# Side-chain changes in a minibinder against a CheX-like protein

The target is a chemotaxis phosphatase CheX-like domain-containing protein from Alphaproteobacteria.

Target sequence: MKLEFAKMIKDSVQELFEAYMPVEVTPGPMVSKKEADPYRPPDTEVTAVINFSGGIQGGVHLACPTHTAVELAASFADEDFKVISGEAGDAFGEMNNIIAGGLQTRLSDHYGSINLTPPTMITGTDYEMHYKTNFHSIKQYFKCDSGPFFVEFFFYIEGYAP

Starting binder: MIIERVLPAGEDETLLPLDPALEVGRRYRVEIRFLNPDYLGSPSPPIYMDLTVTPEGIRVPVALPPGDRIRVSVLERVD

Co-folded model of the target and the binder:
Amino acid sequence: MKLEFAKMIKDSVQELFEAYMPVEVTPGPMVSKKEADPYRPPDTEVTAVINFSGGIQGGVHLACPTHTAVELAASFADEDFKVISGEAGDAFGEMNNIIAGGLQTRLSDHYGSINLTPPTMITGTDYEMHYKTNFHSIKQYFKCDSGPFFVEFFFYIEGYAP
Amino acid sequence: MIIERVLPAGEDETLLPLDPALEVGRRYRVEIRFLNPDYLGSPSPPIYMDLTVTPEGIRVPVALPPGDRIRVSVLERVD
């Protein structure tokens, strides 16, 4: 089960890069937790968040250092950005919308209709997100020429056993 | 710090073999760092989790690409 979800994350990210960016992306480590702690960005100053509702409760974090976020957003939008706000923030958020949409497509056949929120952009590292639901999480790291990033799928599925 | 090891990962988790300093059935705070510099520096920023010691040791829920290593540090008992 957790290896299947990790594969869905990897495939969704690969599809994003193949469709929009002329660079290779390589999967790195995977970390799973049976009960996700409050989300705390370690050294990833930029996080895009999309939440799921319906067949799966949870969501997707796309997170990386600022320099990586700026370069990824620039590659995605085919623009030259210097900061992660404004158009660059919108581009980075849309990247997570595409990743989360890829997970939505792969999951909905088994778990039913899944609704996504628009992306929310968070910058900084001195925060925690506390969710009322005890989520499982799968965090998949990646590397590309712009630097490292990770995608974290956090979820509650009734009857899920890891 | 109680023990620290540099380990190759298994296919879907990493086993820290049982050490006499650890009590089976107890929970310990574990620090994990990736040693490959491609992932947020080398060593990476720490990842913390509280894990239970089994008779085989501590199963750390980390999978790595072939050839990568992690550093696992058992810091303290938390229960």

All structures and effects described here are computed predictions, and none has been confirmed by experiment.

## The binder's strands and adjoining loops

How does the starting binder fare with Ile47→Arg/Leu64→Tyr, in a strand and a loop respectively?

Result: Predicted affinity is much lower, so the starting design remains the current lead. Ile47 grazes target Val31 and Tyr141, whereas arginine hydrogen-bonds to Tyr141. Position 64 still meets target Pro29, but the binder shifts and its Met49 loses target Lys33. A charge may suit this largely nonpolar patch poorly, though neither change is tested alone.

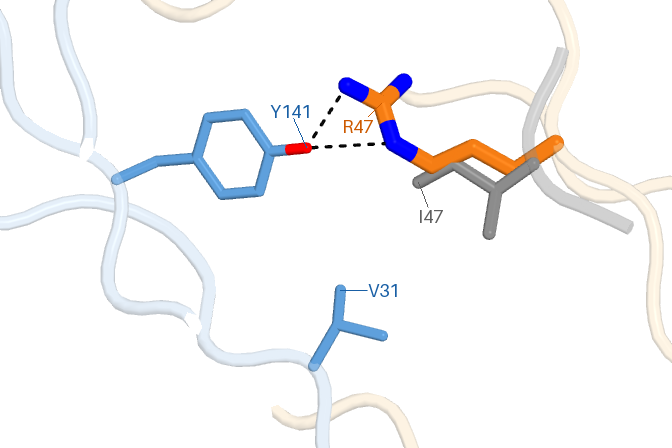
Ile47→Arg beside target Val31 and Tyr141, with the old side chain gray, the new one orange and target residues blue. These views use one predicted model apiece and draw its polar contacts as dashes; the description keeps to bonds found in a majority of the models.

What follows from the loop changes Asp12→Tyr/Pro61→Met?

Result: The calculation disfavors them. Position 12 still touches target Leu3, and position 61 keeps its backbone hydrogen bond to target Ser32. The contacts do not explain the decline, though losing proline's rigidity might contribute.

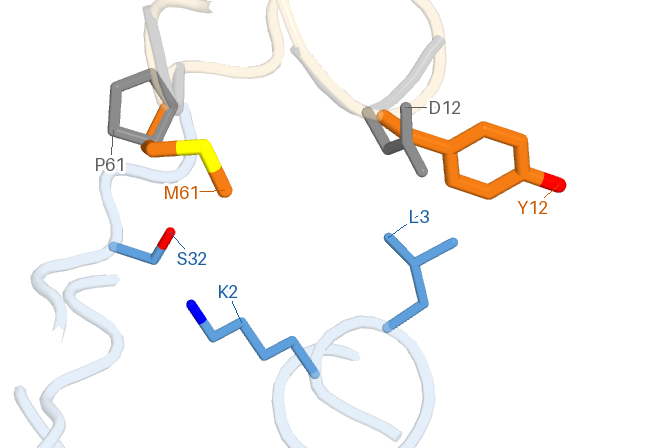
Pro61→Met and Asp12→Tyr with target Lys2, Leu3 and Ser32.

What does Phe34→Asn/Ala63→Lys do, in the third strand and a loop?

Result: It is predicted to be harmful. Phe34 lies against target Pro29, Val31 and Tyr141, while the small, polar asparagine finds no lasting partner. The binder docks differently: position 63 trades its backbone bond with target Met30 for one with Met121, and the lysine reaches target Gly86 and forms a salt bridge with Asp90. These new bonds apparently fail to compensate.

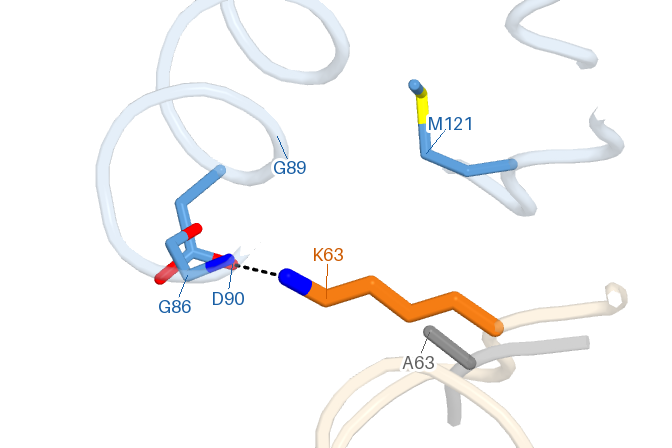
Ala63→Lys near target Gly86, Asp90 and Met121, with the old binder laid onto the new pose.

How does a candidate with the strand changes Phe34→Val/Ile47→Tyr compare?

Result: It is strongly disfavored, and its position on the target cannot be reliably predicted. Both original residues face target Val31 and Tyr141. Valine may be too short to replace the ring, and an aromatic residue at 47 does not rescue the candidate.

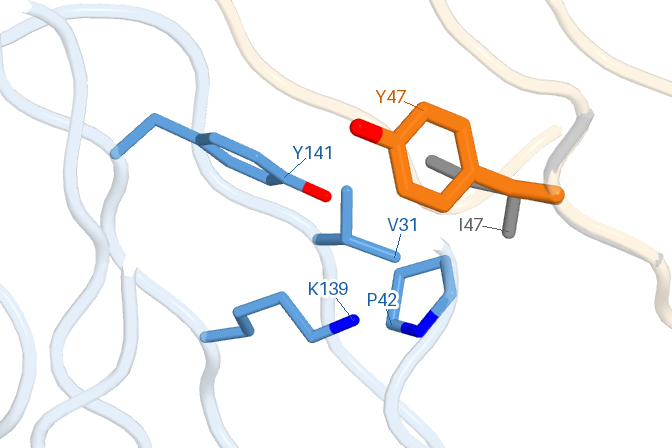
Ile47→Tyr overlaid on the earlier pose, near target Val31, Pro42, Lys139 and Tyr141.

What happens when Phe34→Ile/Tyr39→Leu replaces a strand ring and a loop ring with branched side chains?

Result: Predicted affinity falls sharply, with no dependable docking arrangement. In the current lead, Tyr39 spans target Gly28, Pro29, Phe142 and Lys143, beside the patch that binder Phe34 covers. Hydrophobicity alone seems insufficient here, though the two losses cannot be separated.

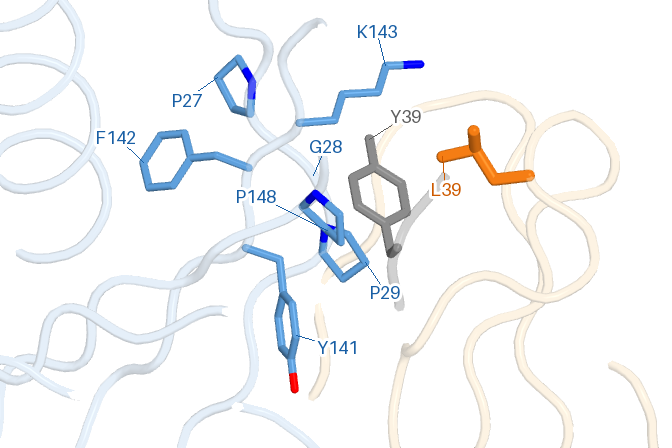
Tyr39→Leu overlaid on the earlier pose, near target Gly28, Pro29, Phe142 and Lys143.

## The binder's Leu40 loop and outlying positions

What is the effect of Asp50→Gln/Asp68→Glu/Ile70→Ala/Glu76→Arg, in the fourth and sixth strands and a loop?

Result: The set is predicted to be helpful, and this candidate becomes the current lead. None of these positions holds the target before or after. Elsewhere, binder Leu40 gains target Phe149 and Phe150, and binder Ile47 settles against target Val31. The benefit may be indirect, through reduced negative charge or a subtly adjusted fold.

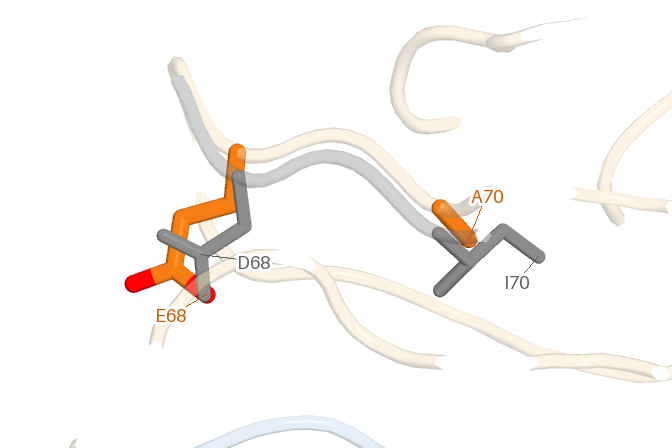
Asp68→Glu and Ile70→Ala, with no target residue near enough to draw.

Where does Leu40→Asn/Ile47→Ala, in a loop and the fourth strand, leave the design?

Result: Predicted affinity is lower, and the pair is dropped. Leu40 nestles among target Pro65, Tyr141, Pro148, Phe149 and Phe150, a nonpolar cluster that asparagine fails to engage. Alanine only brushes target Val31, and binder Tyr39 loses a hydrogen bond to the backbone of target Pro27. Reduced hydrophobic contact is a plausible cause.

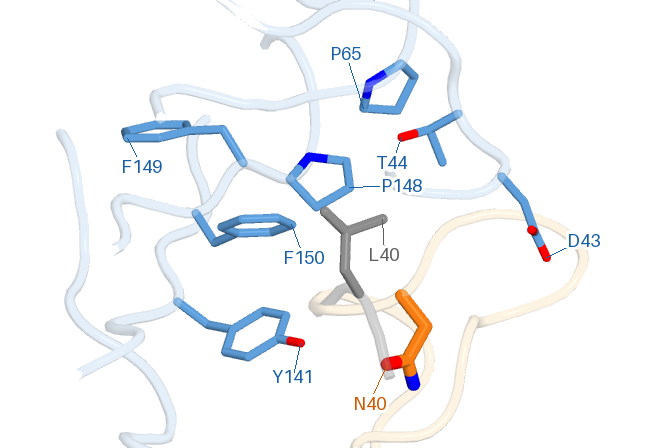
Leu40→Asn with target Pro65, Tyr141, Pro148, Phe149 and Phe150.

How do the larger side chains of Glu11→Phe/Asp12→Glu/Phe34→Trp/Leu40→Tyr fare?

Result: They are predicted to be very harmful. Loop position 11 still only skims target Leu3, while Glu12 adds a hydrogen bond to the backbone of target Lys2. Tryptophan keeps target Pro29 and Val31 but loses Tyr141, and Tyr40 leaves the nonpolar cluster. The binder shifts and again loses its bond to target Pro27, suggesting that the extra bulk fits poorly.

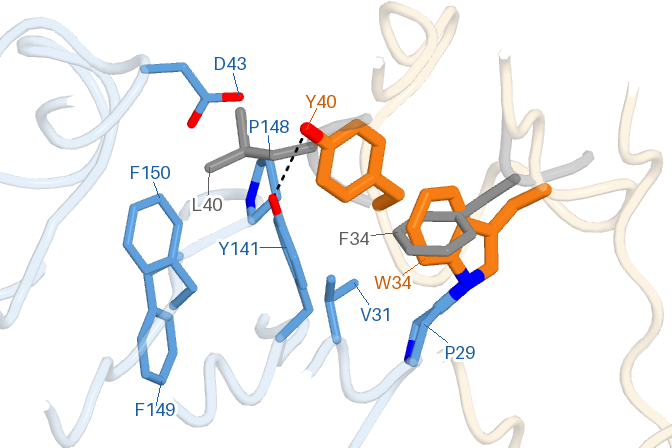
Leu40→Tyr and Phe34→Trp with target Pro29, Val31, Tyr141, Pro148 and Phe150.

What comes of Glu11→Gly/Arg69→Ser, in a loop and the sixth strand?

Result: The calculation favors the pair, which joins the current lead. Glycine gives up a faint touch on target Leu3, and position 69 has no lasting contact either way, so the contacts leave the gain unexplained. The bond from binder Tyr39 to target Pro27 disappears here too, suggesting that it is dispensable.

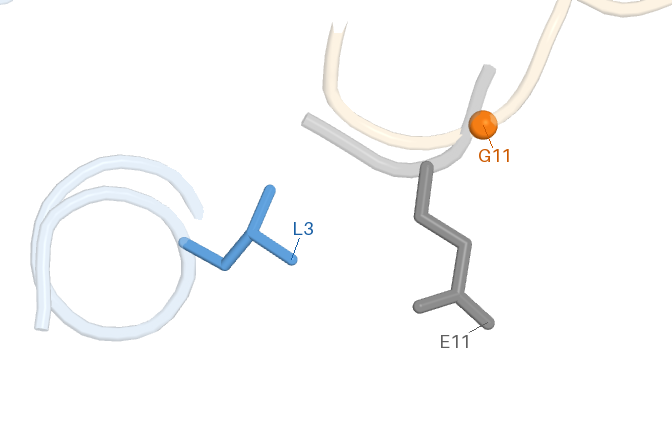
Glu11→Gly beside target Leu3.

## Around target Pro29, Val31 and Tyr141

How does the binder respond to Phe34→Gln/Pro37→Asp, in the third strand and the following loop?

Result: Predicted affinity is far lower, and the docking becomes uncertain. Pro37 has no stable target contact to lose, so replacing the Phe34 ring with a polar amide is the likelier cause. An altered loop shape could also contribute.

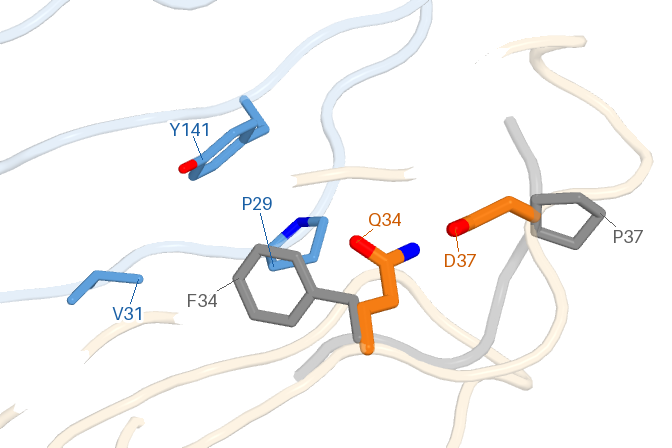
Phe34→Gln and Pro37→Asp overlaid on the earlier pose, with target Pro29, Val31 and Tyr141.

What about Leu18→Lys/Val30→Phe/Phe34→Gln/Val60→Ser, spread over a loop and two strands?

Result: This candidate is heavily disfavored, and no trustworthy complex emerges. Of the original residues, only Phe34 consistently meets the target. Its loss is again suspect, although replacing the other nonpolar residues may disturb the binder's own fold.

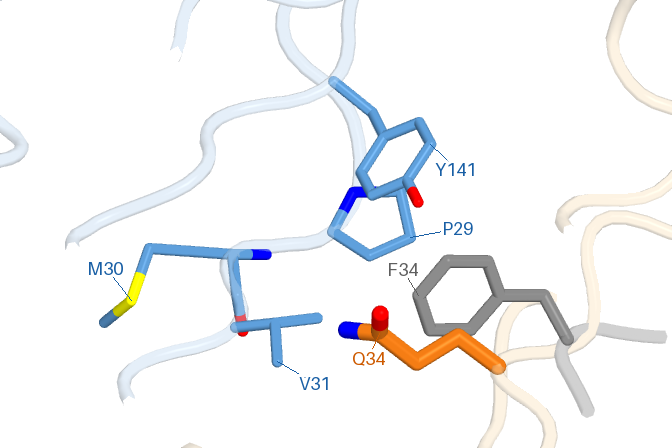
Phe34→Gln overlaid on the earlier pose, with target Pro29, Met30, Val31 and Tyr141.

What does Leu40→Tyr/Tyr48→Arg/Pro61→Met/Ala63→Leu do to the contact loops and fourth strand?

Result: It is predicted to be very harmful. Positions 61 and 63 keep their backbone bonds to target Ser32 and Met30, but position 48 loses its bond to target Lys33. Tyr40 merely grazes target Pro148, again suggesting a poor fit in leucine's place, and binder Pro45 loses target Asp43. New contacts from Met61 to target Lys34 and from Ile47 to target Tyr141 do not make up the difference.

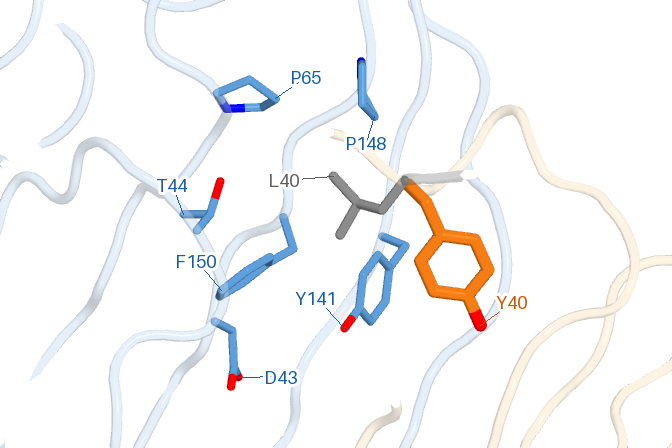
Leu40→Tyr with target Thr44, Pro65, Tyr141, Pro148 and Phe150.

## Charged positions around the interface

How does Glu31→Arg/Pro37→Glu, on either side of binder Phe34, compare?

Result: Predicted affinity is higher, making this the current lead. Neither position engages the target directly, before or after. Binder Tyr39 gains contact with target Pro27 and Tyr141, while binder Leu40 loses target Thr44, Pro65 and Tyr141. Removing the proline may let this loop resettle, but its role is not isolated.

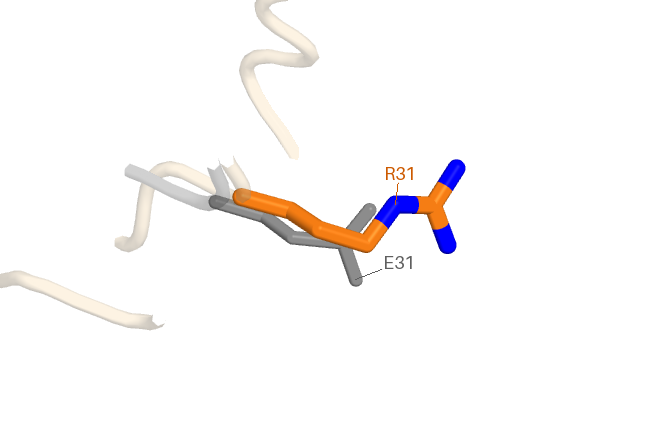
Glu31→Arg, with no target residue within drawing range.

What is the outcome of the loop changes Asp12→Glu/Asp38→Leu?

Result: The calculation strongly disfavors them. Glu12 still touches target Leu3. Leucine rests against target Lys143 but cannot form aspartate's salt bridge, and neighboring binder Tyr39 loses target Pro27, Tyr141 and Phe142. The charge pair may anchor this loop, although a cost from Glu12 cannot be excluded.

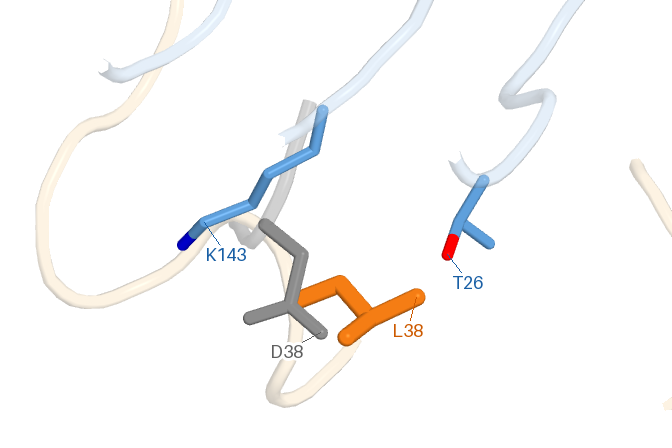
Asp38→Leu near target Thr26 and Lys143, with the old binder laid onto the new pose.

What difference do the strand changes Tyr48→Glu/Arg76→Glu make?

Result: They are predicted to be harmless but bring no clear gain, so the current lead stands. Neither position has a persistent target contact in either design. Position 76 returns to its starting glutamate, which suggests that arginine is not essential there.

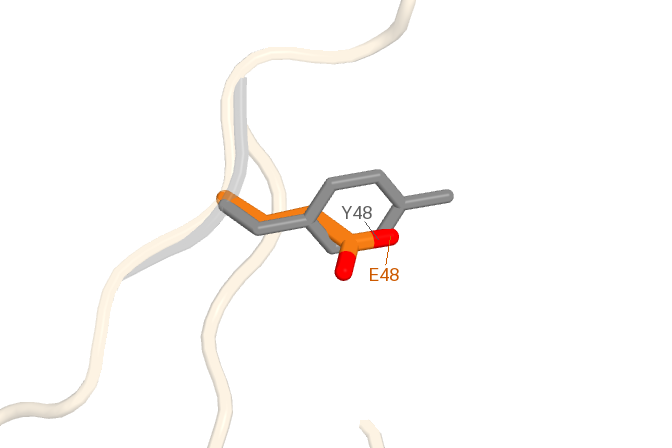
Tyr48→Glu, with no target residue close enough to show.

## The whole interface

The best design overall carries Glu11→Gly/Glu31→Arg/Pro37→Glu/Asp50→Gln/Asp68→Glu/Arg69→Ser/Ile70→Ala/Glu76→Arg. Its predicted affinity is far higher than the starting binder's, and its interface is modelled with confidence.

Final binder: MIIERVLPAGGDETLLPLDPALEVGRRYRVRIRFLNEDYLGSPSPPIYMQLTVTPEGIRVPVALPPGESARVSVLRRVD

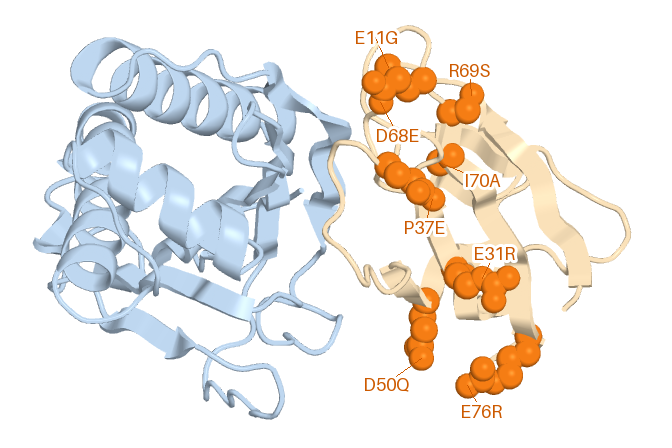
The final complex, with the target pale blue, the binder pale orange and side chains that differ from the start as orange spheres.

The predictions favor phenylalanine at binder position 34, against target Pro29, Val31 and Tyr141. They also favor tyrosine at 39, spanning target Pro27 to Pro29 and Tyr141 to Lys143, and aspartate at 38, paired with target Lys143. Nonpolar Ile47 covers target Val31, while binder Pro61 and Ala63 make backbone bonds to target Ser32 and Met30. Binder Asp12 touches target Leu3, and binder Glu13 forms a salt bridge with target Lys2. Candidates with asparagine or tyrosine in place of Leu40 are disfavored, although that leucine is not among the final design's steady contacts.

Because every candidate combines changes, these preferences are inferences. The calculation favors keeping the main contact residues while varying positions outside them. It disfavors candidates that replace Phe34 or Tyr39, remove the Asp38 charge, or put bulky or polar side chains at 40 and 47.